Q: The target is a bacterial DUF5348 domain-containing protein: MKRQGTMVTDEDSGRMDIRFGLLDYYGGLHCGECLDVLIDGEWVPTRIEMRDGWFLVGIQTDQLAGLIVRI
The starting binder is a nanobody: QWQLVESGGGLVQAGGSLRLSCTASGRSFSTYTFGWYRQTAGNEREWVAYIDRLGYTGYADSVKGRFTISRDNAKNTVYLQMNSLKPEDTAVYYCAAVDDRTRARDSSDSSLSWGQGTPVTVSS

Predicted starting complex, target first:
Amino acid sequence: MKRQGTMVTDEDSGRMDIRFGLLDYYGGLHCGECLDVLIDGEWVPTRIEMRDGWFLVGIQTDQLAGLIVRI
Amino acid sequence: QWQLVESGGGLVQAGGSLRLSCTASGRSFSTYTFGWYRQTAGNEREWVAYIDRLGYTGYADSVKGRFTISRDNAKNTVYLQMNSLKPEDTAVYYCAAVDDRTRARDSSDSSLSWGQGTPVTVSS
């Protein structure tokens, strides 16, 4: 149902994205989009926003790239 | 152009392990994302795993927890460690490469480089 992927940066657009496969991308995340992030073996619901950098609401992390997510 | 050469395929019993290698030549290995696909007779190639230039990985649901992709930039080689093999894993395995910096609006097959394939047979 939800697709699991890895959060990546899209350097051309300045957005975060999700990679599902070698040629398979979500297509760029926008503010307000909800997703789940995998933290310590548990899926935590969150929302991506942009203020002074991209962040996930309620999630403390230095880097979004590499997080396992599903949307 | 450049070449991808797969090796390490063969016959193995269910529950066994096998490590595939993909060696690339002719271009800068470190700027590319690599992946593995597999194909059974009469079917389209199925994506298996990728590893990007930064080391981030992804796996198809059917292989998660059993397969591990890795890369050695010094040896221009990508590996696929396949553990807990099942008869359903029987296929020809192909290495593929794409330059992420050119992934713009068109991710067509023309942007992929392919190897010739290495057959894997898992007997029950």
Where do they meet?

A: On target strands and adjoining loops around Leu22, which binder Thr33, Tyr37, Tyr50, Val98 and Leu112 all touch. The binder's CDR2 also reaches target Thr6, Gln63, Ala65 and Gly66, while CDR3 meets the charged Asp10, Asp17 and Arg19. Numbering is sequential along each chain and follows no antibody scheme. However believable, these structures and binding effects are computed, not measured.

Q: Taking the start as the reference, what does phenylalanine in place of Val98 do?

A: This CDR3 valine rests against target Leu22. Predicted binding is reduced. The mutant has no reliable pose, but the ring may be too bulky here.

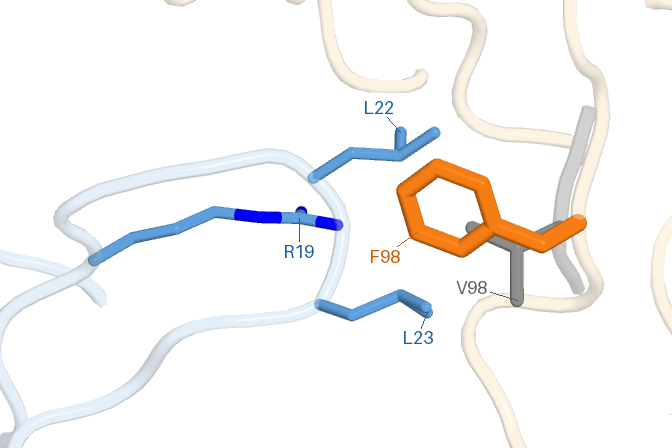
Phenylalanine (orange) in place of Val98 (gray), overlaid on the reference pose, with target Arg19, Leu22 and Leu23 (blue). Here and below, any dashes link polar atoms that lie close in one sampled model; the discussion ignores those that don't recur across predictions.

Q: And tyrosine in place of Ala96?

A: Ala96, in CDR3, only grazes target Leu22. The mutant ranks lower. Its placement is uncertain, though a tyrosine plausibly lacks room where a methyl group fits.

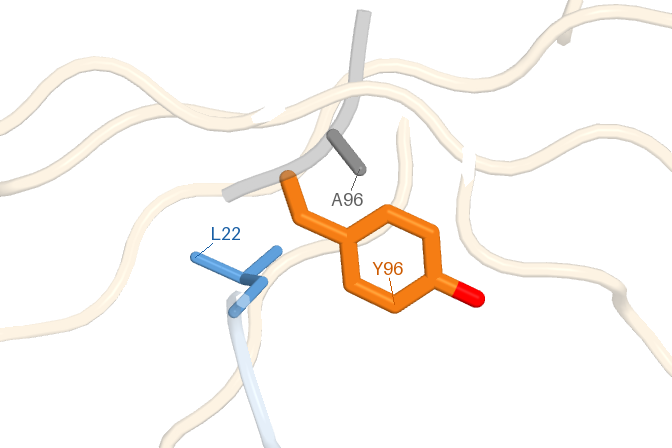
Tyrosine in place of Ala96, with target Leu22.

Q: What about glycine in place of Arg103?

A: This CDR3 arginine forms salt bridges with target Asp10 and Asp17 and lies against Tyr25. Predicted binding is unchanged. Glycine makes no lasting contact, but binder Arg105 picks up Asp17 and Tyr25, which may compensate.

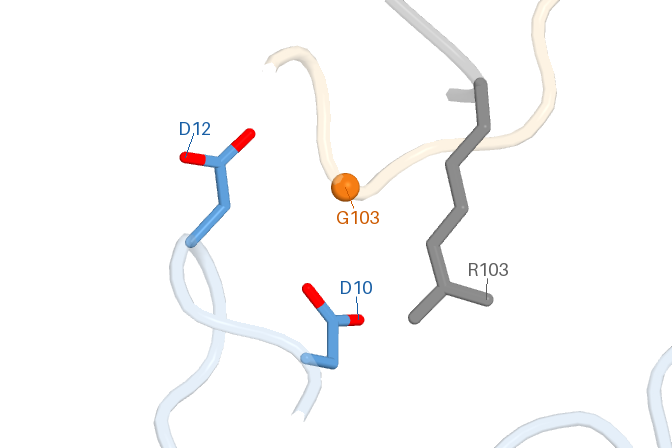
Glycine in place of Arg103, the reference overlaid on the mutant's pose, with target Asp10 and Asp12.

Q: Aspartate in place of Thr33?

A: Thr33, in CDR1, leans on target Leu22. Predicted binding is improved, and this mutant becomes the reference. Asp33 forms a salt bridge with target Arg19, while binder Asp100 loses its own. Position 33 may be the better place from which to pair with that positive charge.

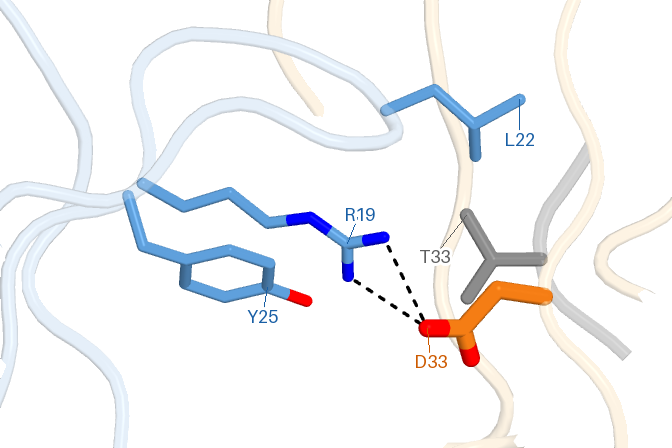
Aspartate in place of Thr33, with target Arg19, Leu22 and Tyr25.

Q: How does lysine in place of Thr57 fare?

A: In the reference, this CDR2 threonine just brushes target Thr6. The substitution is predicted to be harmless, but mutants that merely tie are not carried forward. Lysine touches Thr6 just as lightly, suggesting the side chain matters little.

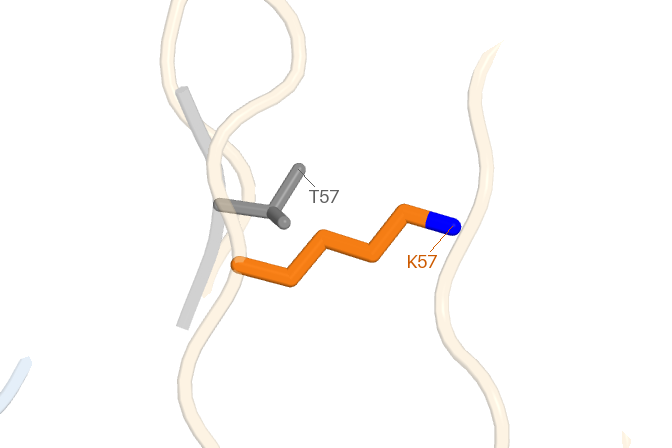
Lysine in place of Thr57, with no target residue close enough to draw.

Q: And glycine in place of Arg103, now alongside Asp33?

A: The arginine still pairs with target Asp10 and Asp17 and touches Tyr25. The mutant ranks about level. Glycine gives up those contacts, while binder Arg105 gains a hydrogen bond to the backbone of target Thr9, possibly offsetting the loss.

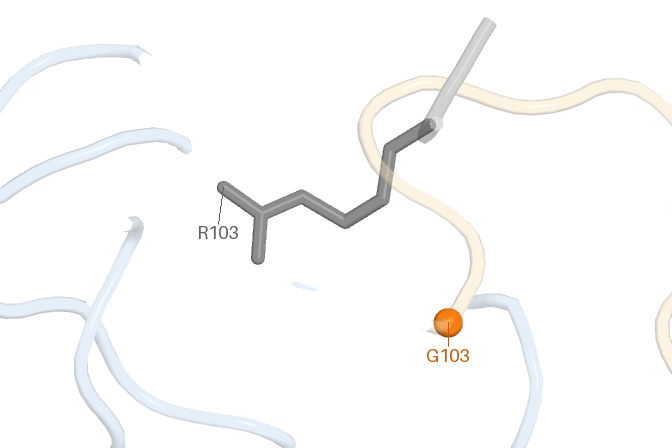
Glycine in place of Arg103, the reference overlaid on the mutant's pose, with no target residue close enough to draw.

Q: Proline in place of Ser108?

A: Ser108, in CDR3, skims target Leu23. Predicted binding is unchanged. Proline settles against Leu23 more fully, but the extra nonpolar contact apparently adds little.

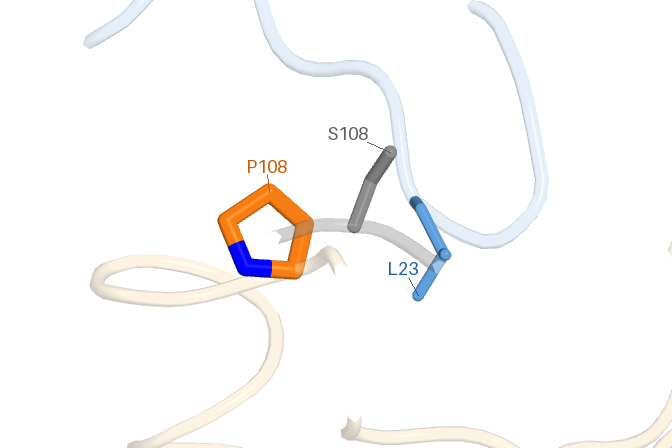
Proline in place of Ser108, with target Leu23.

Q: What happens with asparagine in place of Arg53?

A: Arg53, in CDR2, makes a salt bridge with target Glu11. The substitution is predicted to be harmless. Asparagine has no stable contact, so the bridge seems dispensable, perhaps because water competes for those charges.

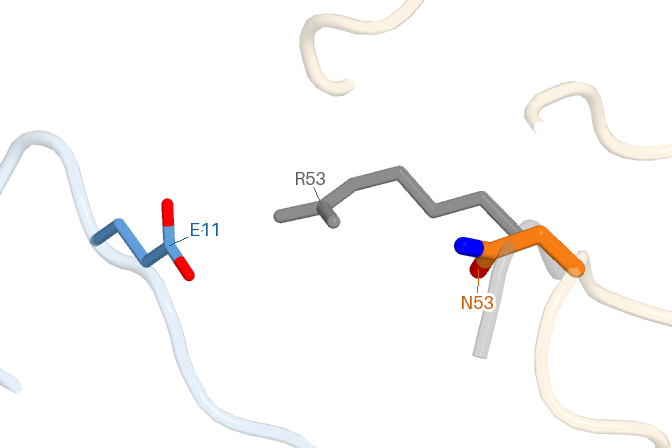
Asparagine in place of Arg53, with target Glu11.

Q: Glycine in place of Ser111?

A: This CDR3 serine sits against target Leu23. The mutant ranks about the same as the reference. The contact disappears, implying that the small polar side chain contributes little against leucine.

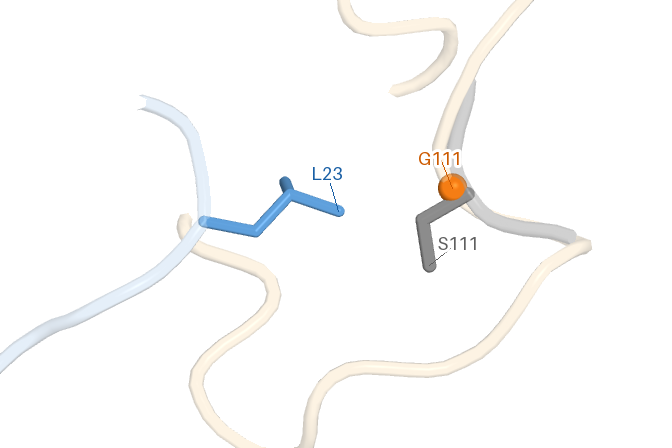
Glycine in place of Ser111, with target Leu23.

Q: And methionine in place of Phe34?

A: Phe34, in CDR1, scarcely reaches target Leu22. Predicted binding holds steady. Methionine is equally peripheral, and although neighbouring Asp33 now also packs against target Arg19, that brings no evident benefit.

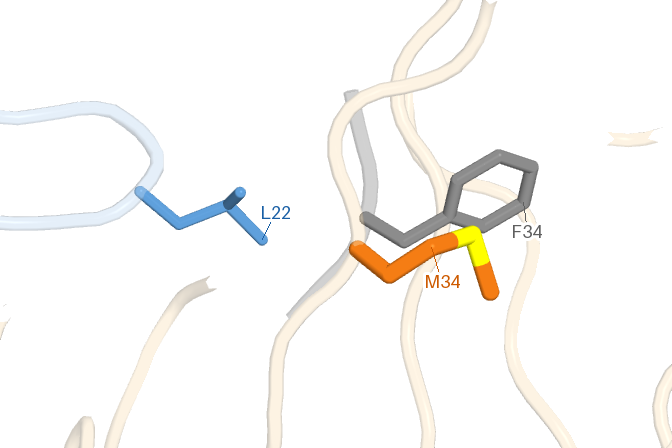
Methionine in place of Phe34, with target Leu22.

Q: What about asparagine in place of Arg103?

A: The arginine's partners are target Asp10, Asp17 and Tyr25. Predicted binding is unchanged. Asparagine holds none of them and no replacement contact appears, suggesting that these salt bridges add little overall.

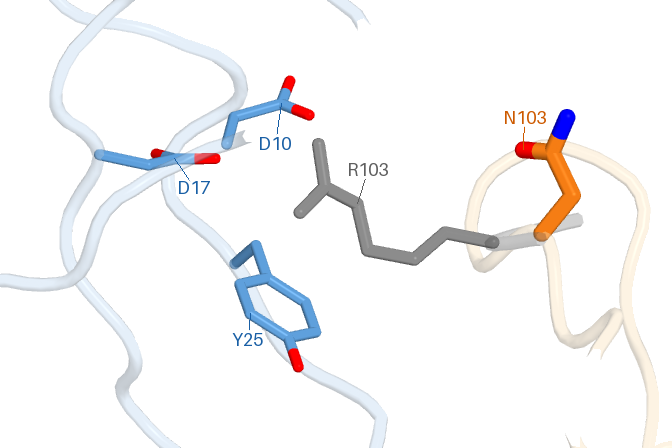
Asparagine in place of Arg103, with target Asp10, Asp17 and Tyr25.

Q: Alanine in place of Arg103?

A: The same contacts with target Asp10, Asp17 and Tyr25 are at stake. This substitution is predicted to be harmless too. Alanine has no persistent contact, further evidence that a residue can look well connected without being needed.

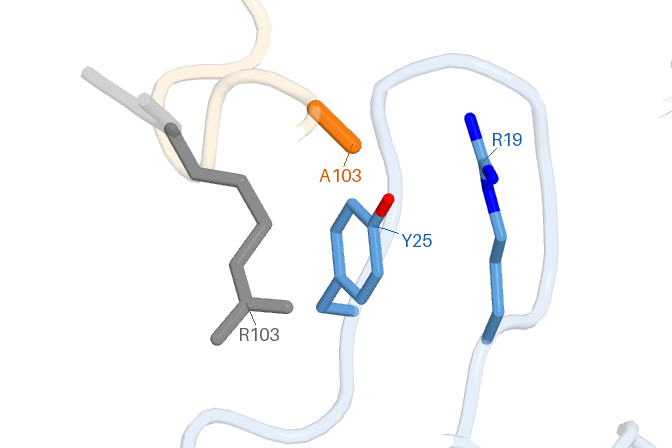
Alanine in place of Arg103, the reference overlaid on the mutant's pose, with target Arg19 and Tyr25.

Q: How does arginine in place of Tyr50 fare?

A: This CDR2 tyrosine lies across target Arg19, Gly21 and Leu22. Predicted binding is sharply reduced. No dependable pose emerges, but arginine removes an aromatic ring and would bring positive charge near Arg19, and either could hurt.

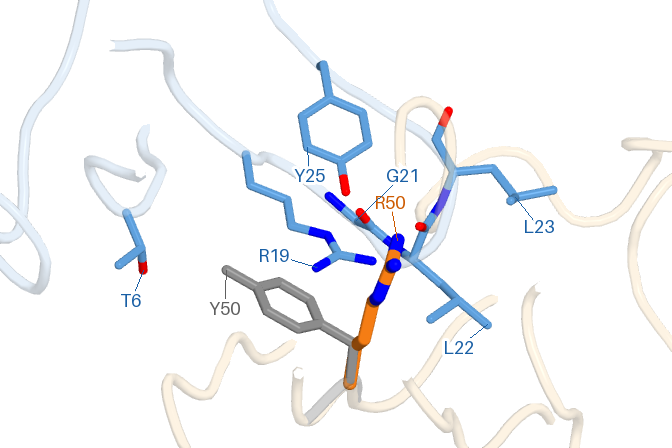
Arginine in place of Tyr50, overlaid on the reference pose, with target residues including Arg19, Gly21 and Leu22.

Q: Glutamate in place of Asp109?

A: Asp109, in CDR3, makes only glancing contact with target Leu23. The mutant ranks higher and becomes the reference, carrying both Asp33 and Glu109. Glutamate's contact with Leu23 is just as faint, so the contacts do not explain the gain.

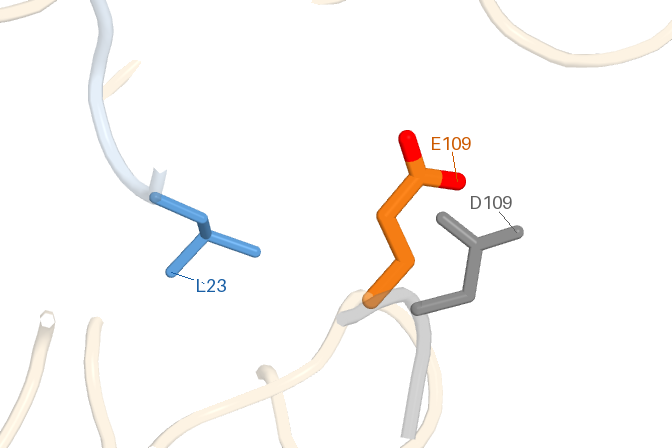
Glutamate in place of Asp109, with target Leu23.

Q: And alanine in place of Tyr50?

A: The tyrosine still covers target Arg19, Gly21 and Leu22. This mutant ranks far lower. It cannot be placed with confidence, but a methyl group would probably leave that patch bare. Since alanine adds no charge, losing the large side chain seems damaging in itself.

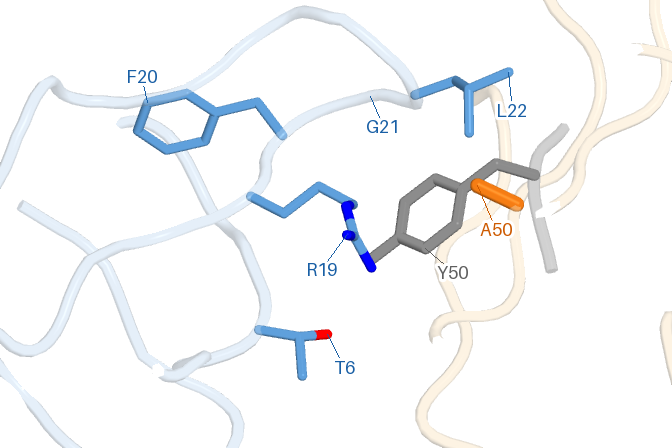
Alanine in place of Tyr50, with target Thr6, Arg19, Phe20, Gly21 and Leu22.

Q: And tryptophan in place of Tyr50?

A: Again, the old ring contacts target Arg19, Gly21 and Leu22. Predicted binding is greatly improved, making this mutant the reference. Trp50 keeps those contacts and extends to target Thr6, although binder Tyr56 loses its hydrogen bond to the backbone of target Ala65. Glycine leaves backbone exposed for a flat ring to lie on, so the broader indole probably covers the patch around Gly21 better. That also fits the losses with arginine and alanine.

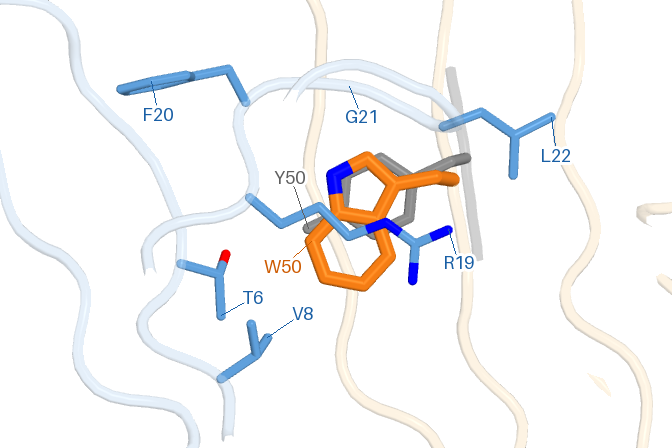
Tryptophan in place of Tyr50, with target Thr6, Val8, Arg19, Phe20, Gly21 and Leu22.

Q: What does alanine in place of Asp33 do?

A: Asp33 holds the salt bridge to target Arg19. The substitution is predicted to be harmful, so aspartate stays. Alanine only brushes Arg19 and Leu22. Binder Asp100 regains its bridge to Arg19, binder Arg53 pairs with target Glu11, and binder Val98 reaches target Leu23. Meanwhile, binder Arg103 and Ala104 let go of target Asp12 and Tyr25, respectively. As with threonine here, Asp100 appears to be an inferior stand-in for Asp33.

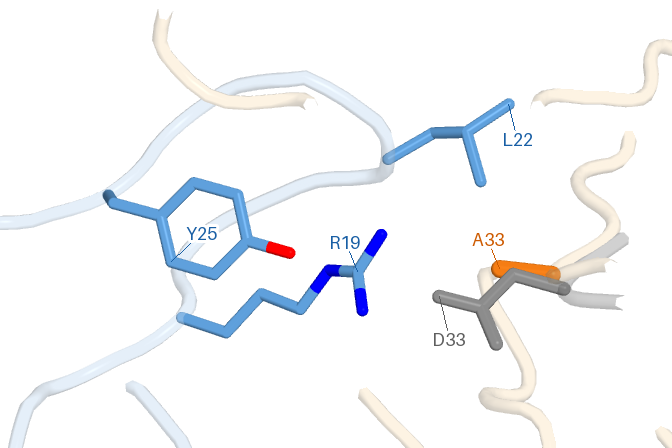
Alanine in place of Asp33, with target Arg19, Leu22 and Tyr25.

Q: Leucine in place of Phe34?

A: The phenylalanine makes marginal contact with target Leu22. Predicted binding is unchanged. Leucine, like methionine, stays at the fringe, so this position seems to accept various hydrophobic side chains.

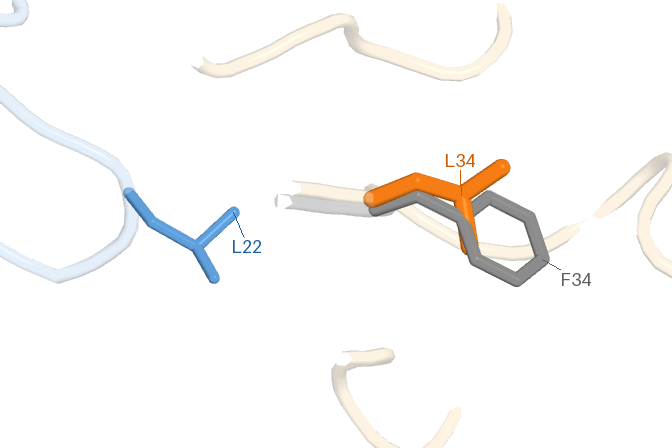
Leucine in place of Phe34, with target Leu22.

Q: Which design comes out best overall?

A: The one with aspartate in place of Thr33, tryptophan in place of Tyr50 and glutamate in place of Asp109. It ranks far higher than the start, and its interface is predicted with confidence. Its sequence is: QWQLVESGGGLVQAGGSLRLSCTASGRSFSTYDFGWYRQTAGNEREWVAWIDRLGYTGYADSVKGRFTISRDNAKNTVYLQMNSLKPEDTAVYYCAAVDDRTRARDSSESSLSWGQGTPVTVSS

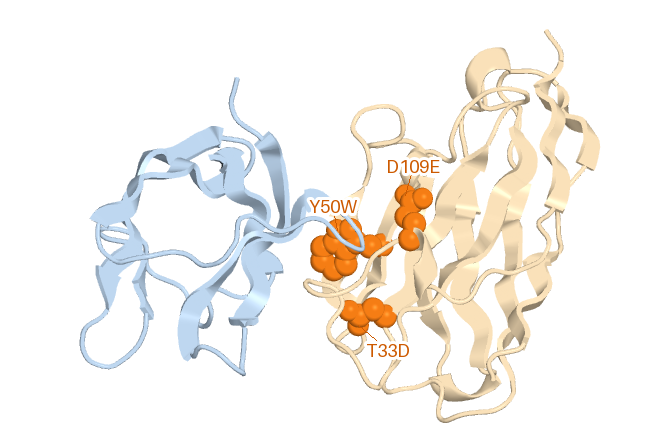
The final complex, with the target pale blue, the binder pale orange and the side chains that differ from the start as orange spheres.

Q: So what does this target want from a binder?

A: The predictions favor a broad aromatic at binder position 50, with tryptophan the best of those tried, covering target Thr6, Arg19, Gly21 and Leu22. They also favor aspartate at 33 to pair with target Arg19 and, for unclear reasons, glutamate at 109.

Around these, binder Tyr37, Val98 and Leu112 offer nonpolar surface to target Leu22, and binder Trp47 covers target Phe20 and Gly21. Binder Tyr56 and the backbone of Thr57 hydrogen-bond to target Gln63 and Thr6, respectively, though most of these supporting positions are untested.

Binder positions 34, 53, 57, 103, 108 and 111 tolerate the single substitutions tried, even where salt bridges vanish. What the predictions argue against is a bulky ring at 96 or 98, a small or positively charged residue at 50, and giving up the negative charge at 33.